# An antibody Fv against a NUMOD4 domain

The site on this NUMOD4 domain-containing protein from Bacillaceae posed a problem of mixed chemistry. Flexible lysines and arginines lay among glutamates and exposed hydrophobic side chains, so a binder had to cover nonpolar surface while accommodating charges of both signs. All structures and binding outcomes here were predicted, and none was measured.

Target sequence: MMIEEQKRMIKGYEGLYEITESGRIYSLSRKRFKVRCNDEYGFHIVKLSKNGETTNHKVFDLWKKAFPNLSESSFKGAKEKIY

Starting Fv: VH: QVQLVQSGAEVKKPGASVKVSCKGSGYTFSLYFMHWVRQAPGQRLEWIGEIYPQYSQTKYNQKFKGRVTLTVDISASTAYMELSSLRSEDTAVYYCARASMNEGTAFDIWGQGTLVTVSS VL: DVVMTQSPLSLPVTPGEPASISCRSSQSVVDEDGLSYLNWYLQKPGQSPQLLIYGASNRDSGVPDRFSGSGSGTDFTLKISRVEAEDVGVYYCMQMFSEELTFGQGTKVEIK

Structure prediction before any mutation:
């Protein structure tokens, strides 16, 4: 069963990237979710590009800002580095 | 059950404008890019442009620059394509198509098409 | 602009026989993660196009397994292992990698 999930803009990256309720990062320029090692949830830290510059962000911090009222159990990404 | 339903056929004179609508149902309209594609009689499919409904963010095929405007009404789950300064070569079937969000995005749902005839 | 070139443009087939359609792009349509933004559509007579293959090789839901896609970079192939009468129509490849999306010329498949 395929269930849509909401996504919200990432502050500072309006029109460029969104983050979903489960913690996936959507790239509007590529029109797909970002992956690391073929895993949409494979990021503790994601690189986001704006105006030709890249900046590292903790995905969990981006998620908490976008979805402040969701339980942390909704987040499926890495809260800490995966070994 | 996901579908796109377009407005009916139009007959226009050169120099006029046309506005084609595309109503989406069975899915959350704002989550998906909407694209517009046309096909002149006997010709290949030709991409016109795209809109991301949430932000009304658009990109257009340069061939149509200045003549095409894509808009949405999210509350009505409806996309619009307006093409101005019509010419006889704009006679075509115009399609809306939803872009999927899976790997290697694609147009997974198409409208039924809207015939626009431009005759002098 | 990325130019998409299909071959052949006309493909008469006998039912039950295989068919193969080539699509070549003027530049790579593969992104930084190795994903191919190459799709195949079928437009049956009098109908809207329908998605067959996305990501060069993935069948869309409900597409029969007699359809398969392959290739990478700039050279892509759609194969139909056993053509059926319902497979007649025009097949288009399309790339979604560049900012301006482009289709191939189409390959008309018809029963001879």
């Amino acid at each position: 069963m395929m269930i849509e999930e909401q996504k919200r803009m990432i502050k500072g990256y309006e029109g460029l990237y969104e983050i979903t309720e489960s913690g996936r990062i959507y790239s509007l320029s590529r029109k797909r979710f970002k992956v690391r090692c073929n895993d949409e949830y494979g990021f503790h830290i994601v690189k986001l590009s704006k105006n030709g510059e890249t900046t590292n962000h903790k995905v969990f911090d981006l998620w908490k800002k976008a979805f402040p009222n969701l339980s942390e159990s909704s987040f499926k990404g890495a809260k800490e580095k995966i070994y | 059950q996901v579908q796109l339903v377009q407005s009916g056929a139009e007959v226009k004179k050169p120099g006029a404008s046309v506005k084609v609508s595309c109503k989406g149902s069975g899915y959350t309209f704002s989550l998906y890019f909407m694209h517009w594609v046309r096909q002149a009689p006997g010709q290949r499919l030709e991409w016109i442009g795209e809109i991301y409904p949430q932000y009304s963010q658009t990109k257009y095929n340069q061939k149509f620059k200045g003549r095409v405007t894509l808009t949405v009404d999210i509350s009505a789950s409806t996309a619009y394509m307006e093409l101005s300064s019509l010419r006889s070569e704009d006679t075509a079937v115009y399609y809306c198509a939803r872009a999927s969000m899976n790997e290697g995005t694609a147009f997974d749902i198409w409208g039924q098409g809207t015939l626009v005839t431009v005759s002098s | 602009d990325v130019v998409m070139t299909q071959s052949p443009l006309s493909l008469p087939v006998t039912p039950g026989e295989p068919a193969s359609i080539s699509c070549r792009s003027s530049q790579s349509v593969v992104d930084e993660d190795g994903l191919s933004y190459l799709n195949w559509y079928l437009q049956k007579p009098g109908q809207s196009p329908q998605l067959l293959i996305y990501g060069a090789s993935n069948r869309d839901s409900g597409v029969p397994d007699r359809f398969s896609g392959s290739g990478s970079g700039t050279d892509f192939t759609l194969k139909i292992s056993r053509v059926e009468a319902e497979d007649v129509g025009v097949y288009y490849c399309m790339q979604m990698f560049s900012e301006e999306l482009t289709f191939g010329q189409g390959t008309k498949v018809e029963i001879k």

Residues are numbered sequentially along each chain. In the starting model, the heavy chain reached from target E4 and K7 across E18, Y26 and L28 to K31, while the light chain met target R30 and R32. Each candidate was made from the best design so far, the incumbent, and compared with it.

## CDR-H3, CDR-H1 and the target's basic stretch

The first candidate carried heavy-chain E103→R in CDR-H3, where the glutamate had no stable contact with the target. It outperformed the starting design in silico and became the incumbent. The arginine found no stable partner either, so direct contacts did not explain the gain.

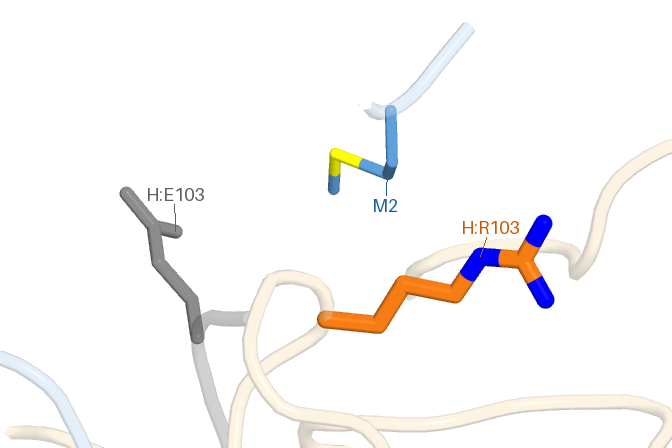
Heavy-chain E103→R near target M2, with the old binder laid onto the new pose, the old side chain in gray, the new one in orange and the target residue in blue. These views use one predicted model apiece and draw its polar contacts as dashes; the discussion ignores those that don't recur across predictions.

Next came heavy-chain F33→L and N102→G with light-chain D33→M. The phenylalanine, in CDR-H1, had packed against target Y26, L28 and K31. The asparagine had touched target M2 and hydrogen-bonded to R24, and the aspartate had formed a salt bridge with target R32. This candidate underperformed by a wide margin. Leucine kept only the K31 contact, and the other new residues merely grazed the target. Lost packing and lost polar bonds could both have contributed.

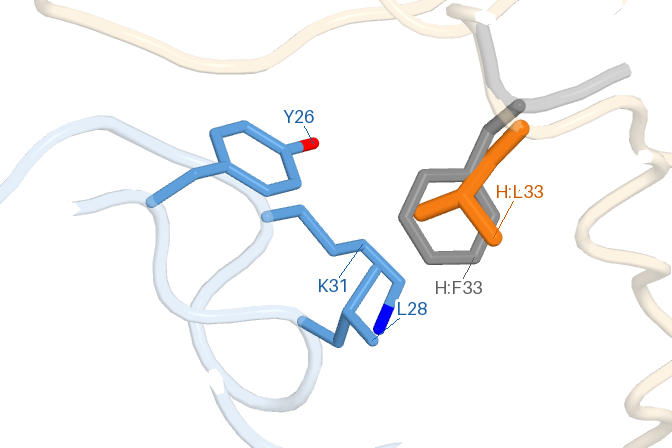
Heavy-chain F33→L beside target Y26, L28 and K31.

Light-chain D33→E lengthened the CDR-L1 acid that paired with target R32. The result was level with the incumbent, which stayed. Glutamate formed a salt bridge with target K34 instead, probably exchanging one ion pair for another of similar worth.

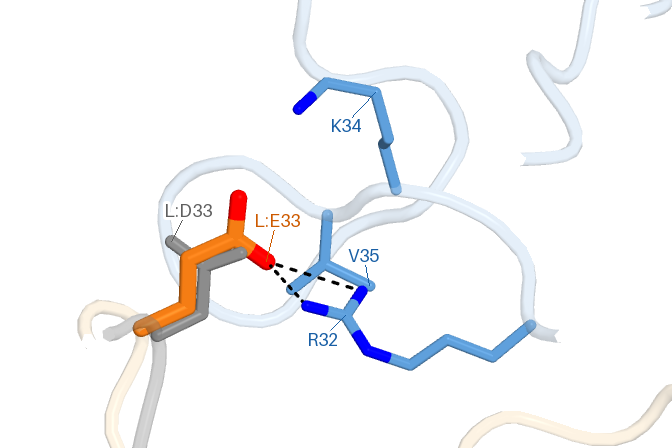
Light-chain D33→E with target R32, K34 and V35.

Heavy-chain F33→W enlarged the ring lying against target Y26, L28 and K31, while light-chain F97→G changed a CDR-L3 residue that met target R30 through packing and a backbone hydrogen bond. Performance was essentially unchanged, and neither was kept. Tryptophan hydrogen-bonded to Y26 and still covered L28 and K31, whereas glycine lost hold of R30. The larger ring seemed acceptable, although opposing effects might have cancelled.

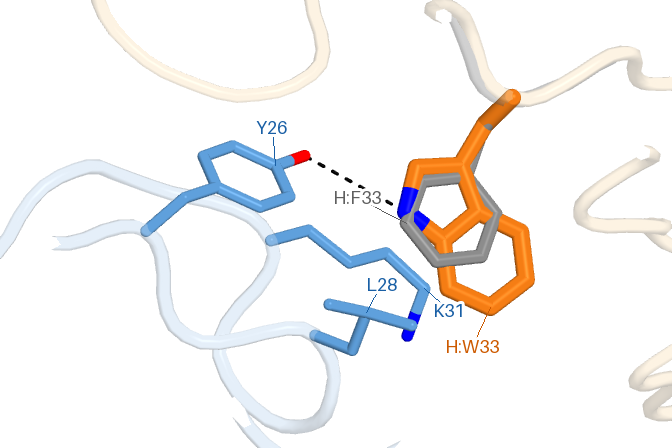
Heavy-chain F33→W against target Y26, L28 and K31.

## The light-chain loops and the base of CDR-H3

One candidate joined heavy-chain T105→G to light-chain D33→E and L35→R. The threonine had rested on target K31, and the aspartate and leucine had both engaged target R32. Together the replacements outperformed the incumbent, and all three were carried forward.

The new arginine packed against target R32 and V35 and hydrogen-bonded to the backbone of target F33, despite the nearby positive charge of R32. The glutamate lay against target V35, and the glycine only brushed K31. Since D33→E alone had changed little, the gain plausibly came from the arginine's reach or the glycine's flexibility, but neither was tested separately.

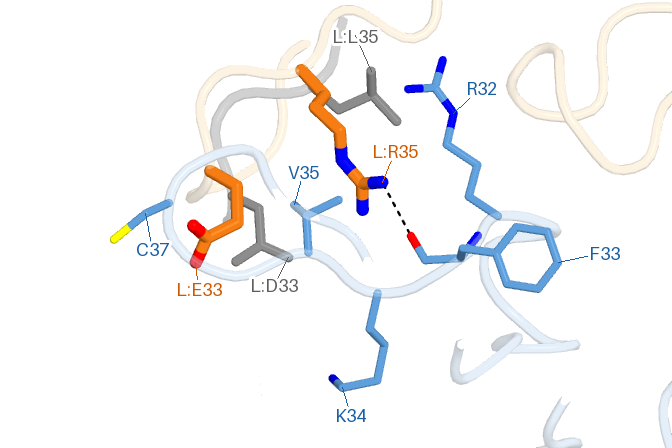
Light-chain L35→R and D33→E with target R32, F33, K34, V35 and C37.

Light-chain F97→H altered a ring that by then only skimmed target R30. The candidate matched the incumbent without displacing it. Histidine made similarly faint contact with target R32, suggesting that this side chain carried little of the interface.

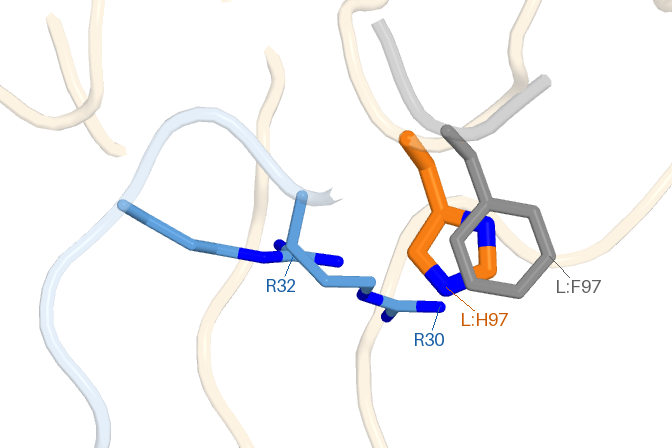
Light-chain F97→H near target R30 and R32.

Heavy-chain A99→G in CDR-H3 was paired with light-chain D31→Q in CDR-L1. Neither old residue had a persistent target contact in the incumbent. The pair outperformed it in silico, and both were retained. The new residues also lacked steady contacts, but others rearranged: heavy-chain M101 moved from target K7 to E4 and E5, and light-chain R35 lost both its close approach to target R32 and its bond to the target backbone. An indirect adjustment of the loops may have relieved repulsion.

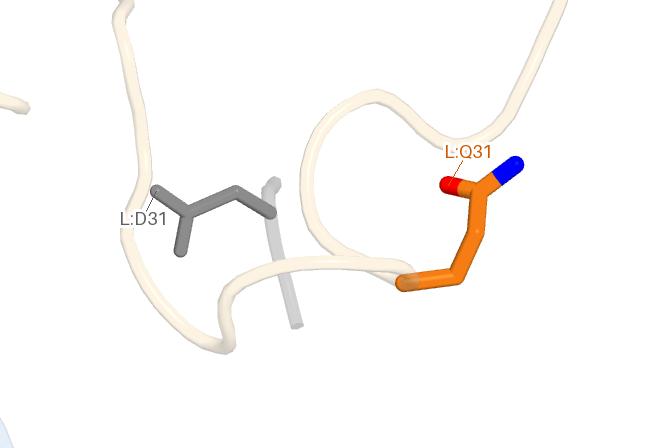
Light-chain D31→Q, with the old binder laid onto the new pose and no target residue close enough to draw.

## CDR-H2 and the middle of CDR-H3

Heavy-chain Q57→L and M101→L were combined with light-chain R35→Y. The CDR-H2 glutamine had hydrogen-bonded to the backbone of target G15, the methionine had packed against target E4, E5 and F33, and the arginine had contacted target V35 and hydrogen-bonded to N38. The combination underperformed and was dropped. Heavy-chain L57 scarcely reached the target, heavy-chain L101 settled on target K7 and Y26, and the tyrosine lay against target R32. The missing hydrogen bonds or the exchange of flexible methionine for branched leucine could have been responsible.

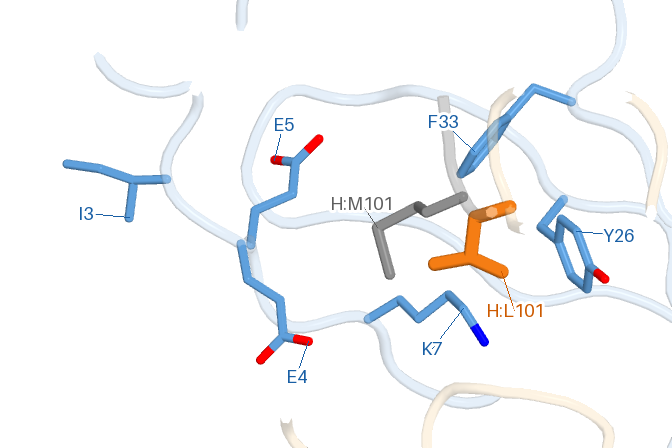
Heavy-chain M101→L among target I3, E4, E5, K7, Y26 and F33.

Heavy-chain N102→E put a charge where asparagine had hydrogen-bonded to target R24 and the backbone of I3. It made no appreciable difference and was not adopted. Glutamate formed a salt bridge with R24 but sat near target E5 and E40, so repulsion and the lost backbone bond probably offset the new pairing.

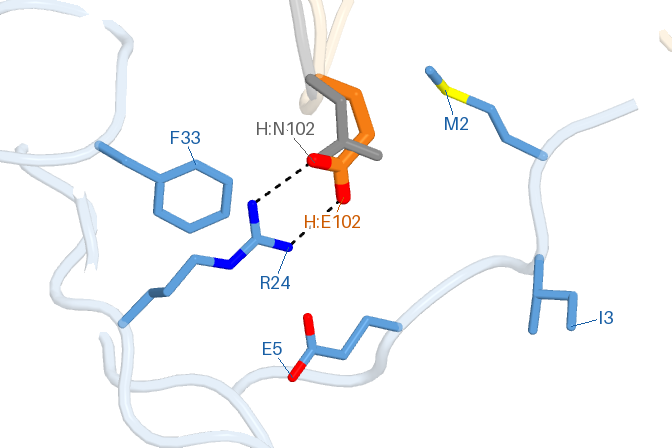
Heavy-chain N102→E with target M2, I3, E5, R24 and F33.

The same replacement was then paired with heavy-chain Q57→L, changing the residues bonded to the target backbone at I3 and G15. Again the candidate ran even with the incumbent, which remained. Leucine packed against target L28, and glutamate had the same mixture of attraction and repulsion. The bond to G15 appeared dispensable here.

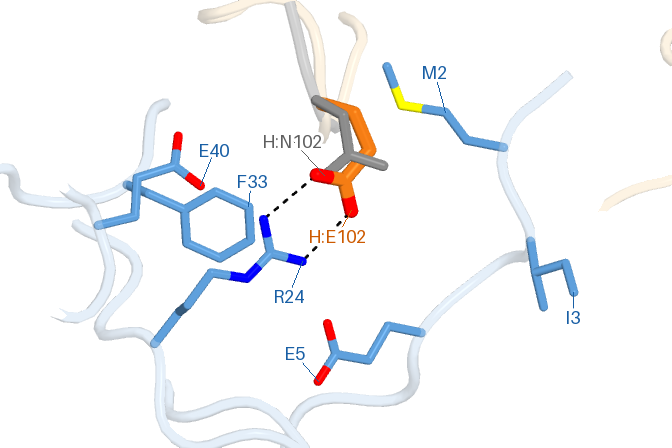
Heavy-chain N102→E with target M2, I3, E5, R24, F33 and E40.

Another candidate combined heavy-chain Q54→R and N102→E with light-chain R35→Y. The CDR-H2 glutamine had no regular partner, while the asparagine had bonded to target I3 and R24, and the arginine to target N38. This set neither outperformed nor underperformed, and it was left aside. Heavy-chain R54 formed a salt bridge with target E18 and a hydrogen bond to the backbone of K7, but also approached that lysine's charge. Glutamate again paired with target R24, and tyrosine rested on target R32.

Gains and costs may have balanced. With heavy-chain Q57→L and light-chain R35→Y each tolerated in other company, suspicion for the earlier decline fell on heavy-chain M101→L, though it was never isolated.

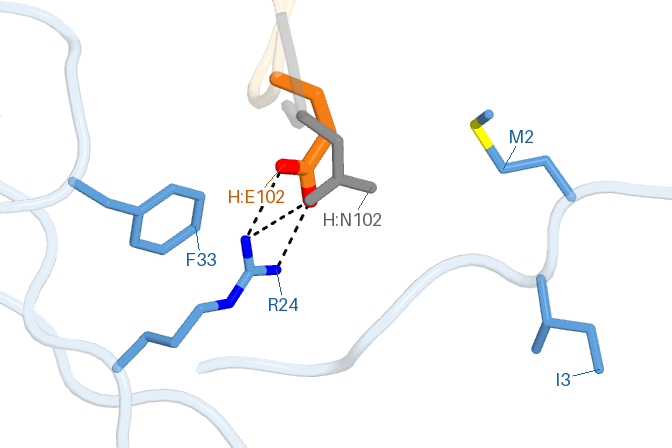
Heavy-chain N102→E beside target M2, I3, R24 and F33.

## The surroundings of target K31

Heavy-chain F33→L was tested alone, removing the ring that spanned target Y26, L28 and K31. It underperformed the incumbent severely. Leucine hardly reached K31, the binder shifted, and CDR-H3 lost contacts with target I3, E4 and E5. The broad, flat ring probably helped position the whole heavy chain.

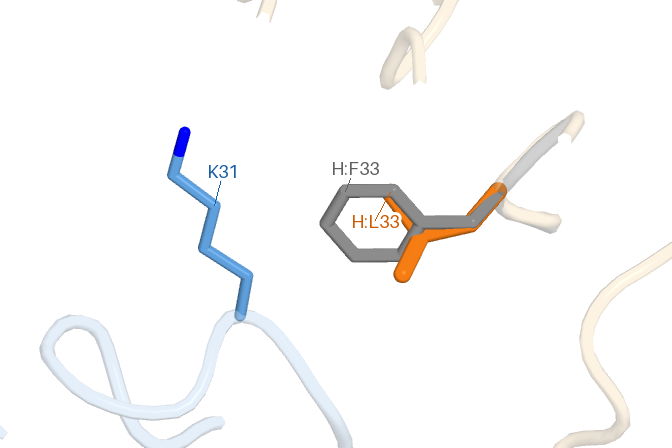
Heavy-chain F33→L near target K31, with the old binder laid onto the new pose.

In CDR-H3, heavy-chain G104→E added an acid where glycine had lightly touched target K31 and R32. The outcome was about equal, and glycine stayed. Glutamate remained just as marginal and formed no salt bridge, so merely being near opposite charges was apparently not enough.

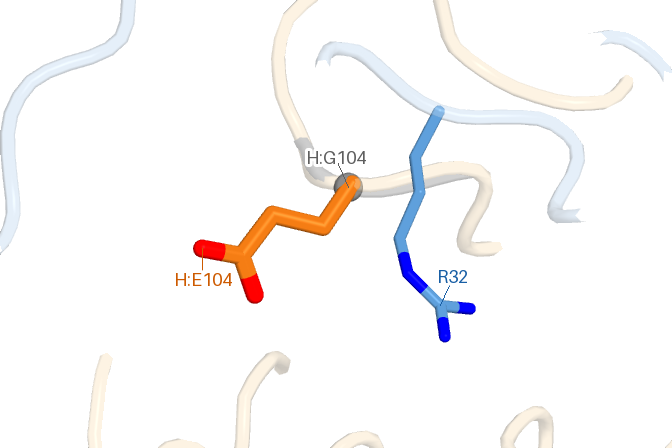
Heavy-chain G104→E beside target R32.

Heavy-chain K59→G and N102→G removed a CDR-H2 lysine close to the like charge of target K31, along with the asparagine bonded to target I3 and R24. In silico, the pair underperformed. The first glycine had no lasting contact, and the second only grazed target M2, F33 and E40. Any relief from repulsion was perhaps outweighed by lost hydrogen bonds or looser loops.

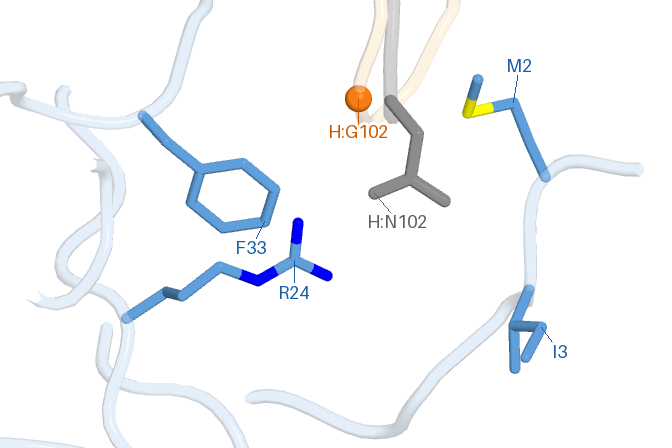
Heavy-chain N102→G with target M2, I3, R24 and F33.

Light-chain L101→R changed a CDR-L3 leucine that packed against target K31. The candidate underperformed by a large margin. Arginine placed a positive charge beside that lysine, and heavy-chain H35 lost its own contact with it, while heavy-chain Y55 let go of target E18. Repulsion and crowding in place of nonpolar packing were the likely causes.

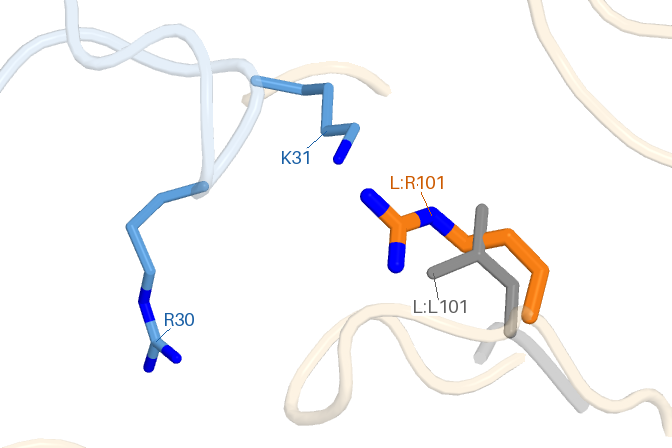
Light-chain L101→R next to target R30 and K31.

Heavy-chain F33→Y and N102→E came with light-chain M96→A. The phenylalanine had covered target Y26, L28 and K31, the asparagine had bonded to target I3 and R24, and the CDR-L3 methionine had used its backbone to hydrogen-bond to target R32. This candidate greatly underperformed. Tyrosine bonded to the backbone of L28 but no longer packed against Y26, glutamate paired with R24, and alanine barely met R32. Because N102→E alone had been neutral, the added hydroxyl, the shortened light-chain residue or both were the likelier causes.

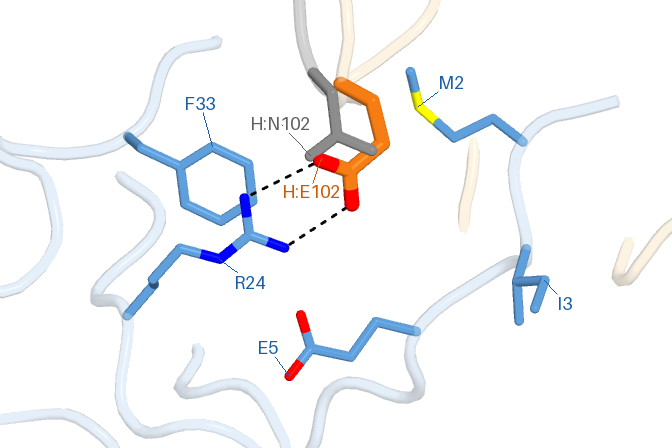
Heavy-chain N102→E among target M2, I3, E5, R24 and F33.

Heavy-chain F33→N and M101→T put small polar residues in place of the ring on target Y26, L28 and K31 and the methionine on target E4, E5 and F33. The result was a steep underperformance. The complex could not be modelled reliably, so no new contacts could be assigned. Losing two hydrophobic contacts at once was a plausible explanation.

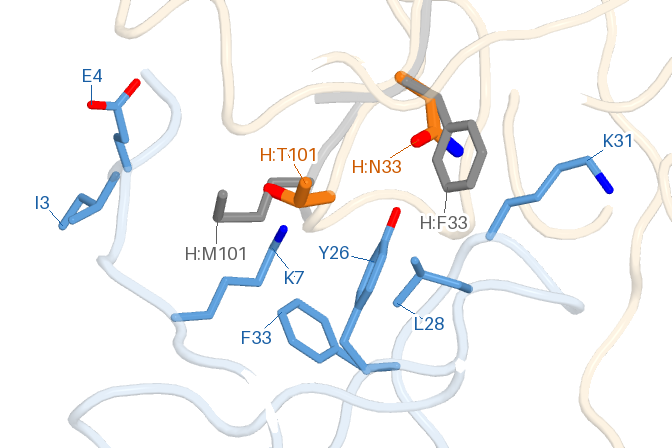
Heavy-chain M101→T and F33→N, laid onto the earlier design's pose, with target I3, E4, K7, Y26, L28, K31 and F33.

Heavy-chain F33→Y was also combined with light-chain R35→Y and M96→S. The old residues had contacted, respectively, target Y26, L28 and K31, target V35 and N38, and target R32. The candidate underperformed heavily. In a shifted pose, heavy-chain Y33 bonded to the backbone of L28 and packed only against K31, light-chain Y35 lay on R32, and serine had no stable contact. Both candidates with heavy-chain Y33 also lacked light-chain M96, so those effects could not be separated.

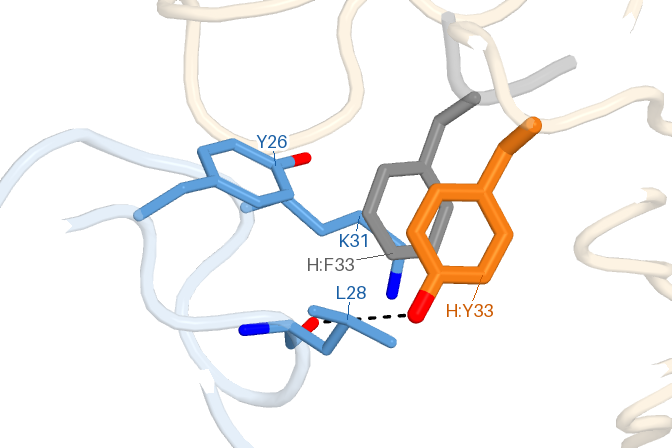
Heavy-chain F33→Y with target Y26, L28 and K31.

## The whole interface

The best design carried heavy-chain A99→G, E103→R and T105→G with light-chain D31→Q, D33→E and L35→R. It far outperformed the starting Fv in silico, and its interface was predicted with confidence.

Final Fv: VH: QVQLVQSGAEVKKPGASVKVSCKGSGYTFSLYFMHWVRQAPGQRLEWIGEIYPQYSQTKYNQKFKGRVTLTVDISASTAYMELSSLRSEDTAVYYCARGSMNRGGAFDIWGQGTLVTVSS VL: DVVMTQSPLSLPVTPGEPASISCRSSQSVVQEEGRSYLNWYLQKPGQSPQLLIYGASNRDSGVPDRFSGSGSGTDFTLKISRVEAEDVGVYYCMQMFSEELTFGQGTKVEIK

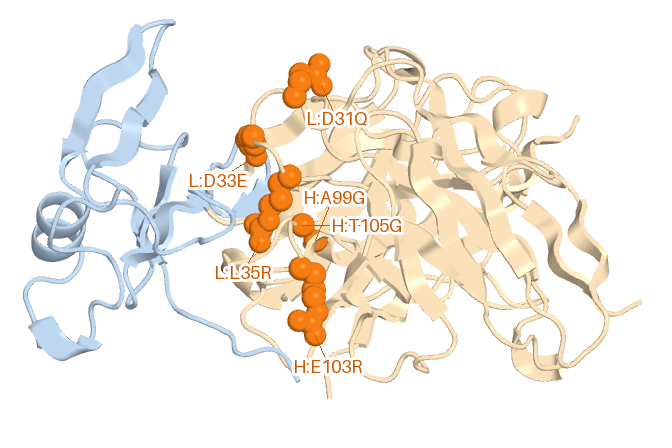
The final complex, with the target in pale blue, the binder in pale orange and the side chains that differ from the start as orange spheres.

The predictions favored a broad aromatic side chain at heavy-chain position 33, over target Y26, L28 and K31. Phenylalanine served, and tryptophan was tolerated in one pairing. Target K31 was further enclosed by nonpolar light-chain L101, heavy-chain H35 and a salt bridge from heavy-chain E50. Beyond this center, heavy-chain T28, L31 and Y32 held target E4, and heavy-chain Y52 and Y55 held target E18, although these five were never varied.

The preferred CDR-H3 had a flexible methionine at 101, a hydrogen-bonding asparagine at 102 (glutamate did about as well) and arginine rather than glutamate at 103. Its glycines at 99 and 105 were favored only as parts of combinations, as was light-chain R35, which reached target V35 and N38. Light-chain E32, Y37 and the CDR-L3 backbone met target R30 and R32.

The clearest things to avoid, according to the predictions, were leucine at heavy-chain 33 and arginine at light-chain 101. Combinations that placed tyrosine or asparagine at heavy-chain 33, shortened light-chain M96, replaced heavy-chain M101 or reduced heavy-chain N102 to glycine were also disfavored. New salt bridges offered no predicted advantage where they brought like charges together as well.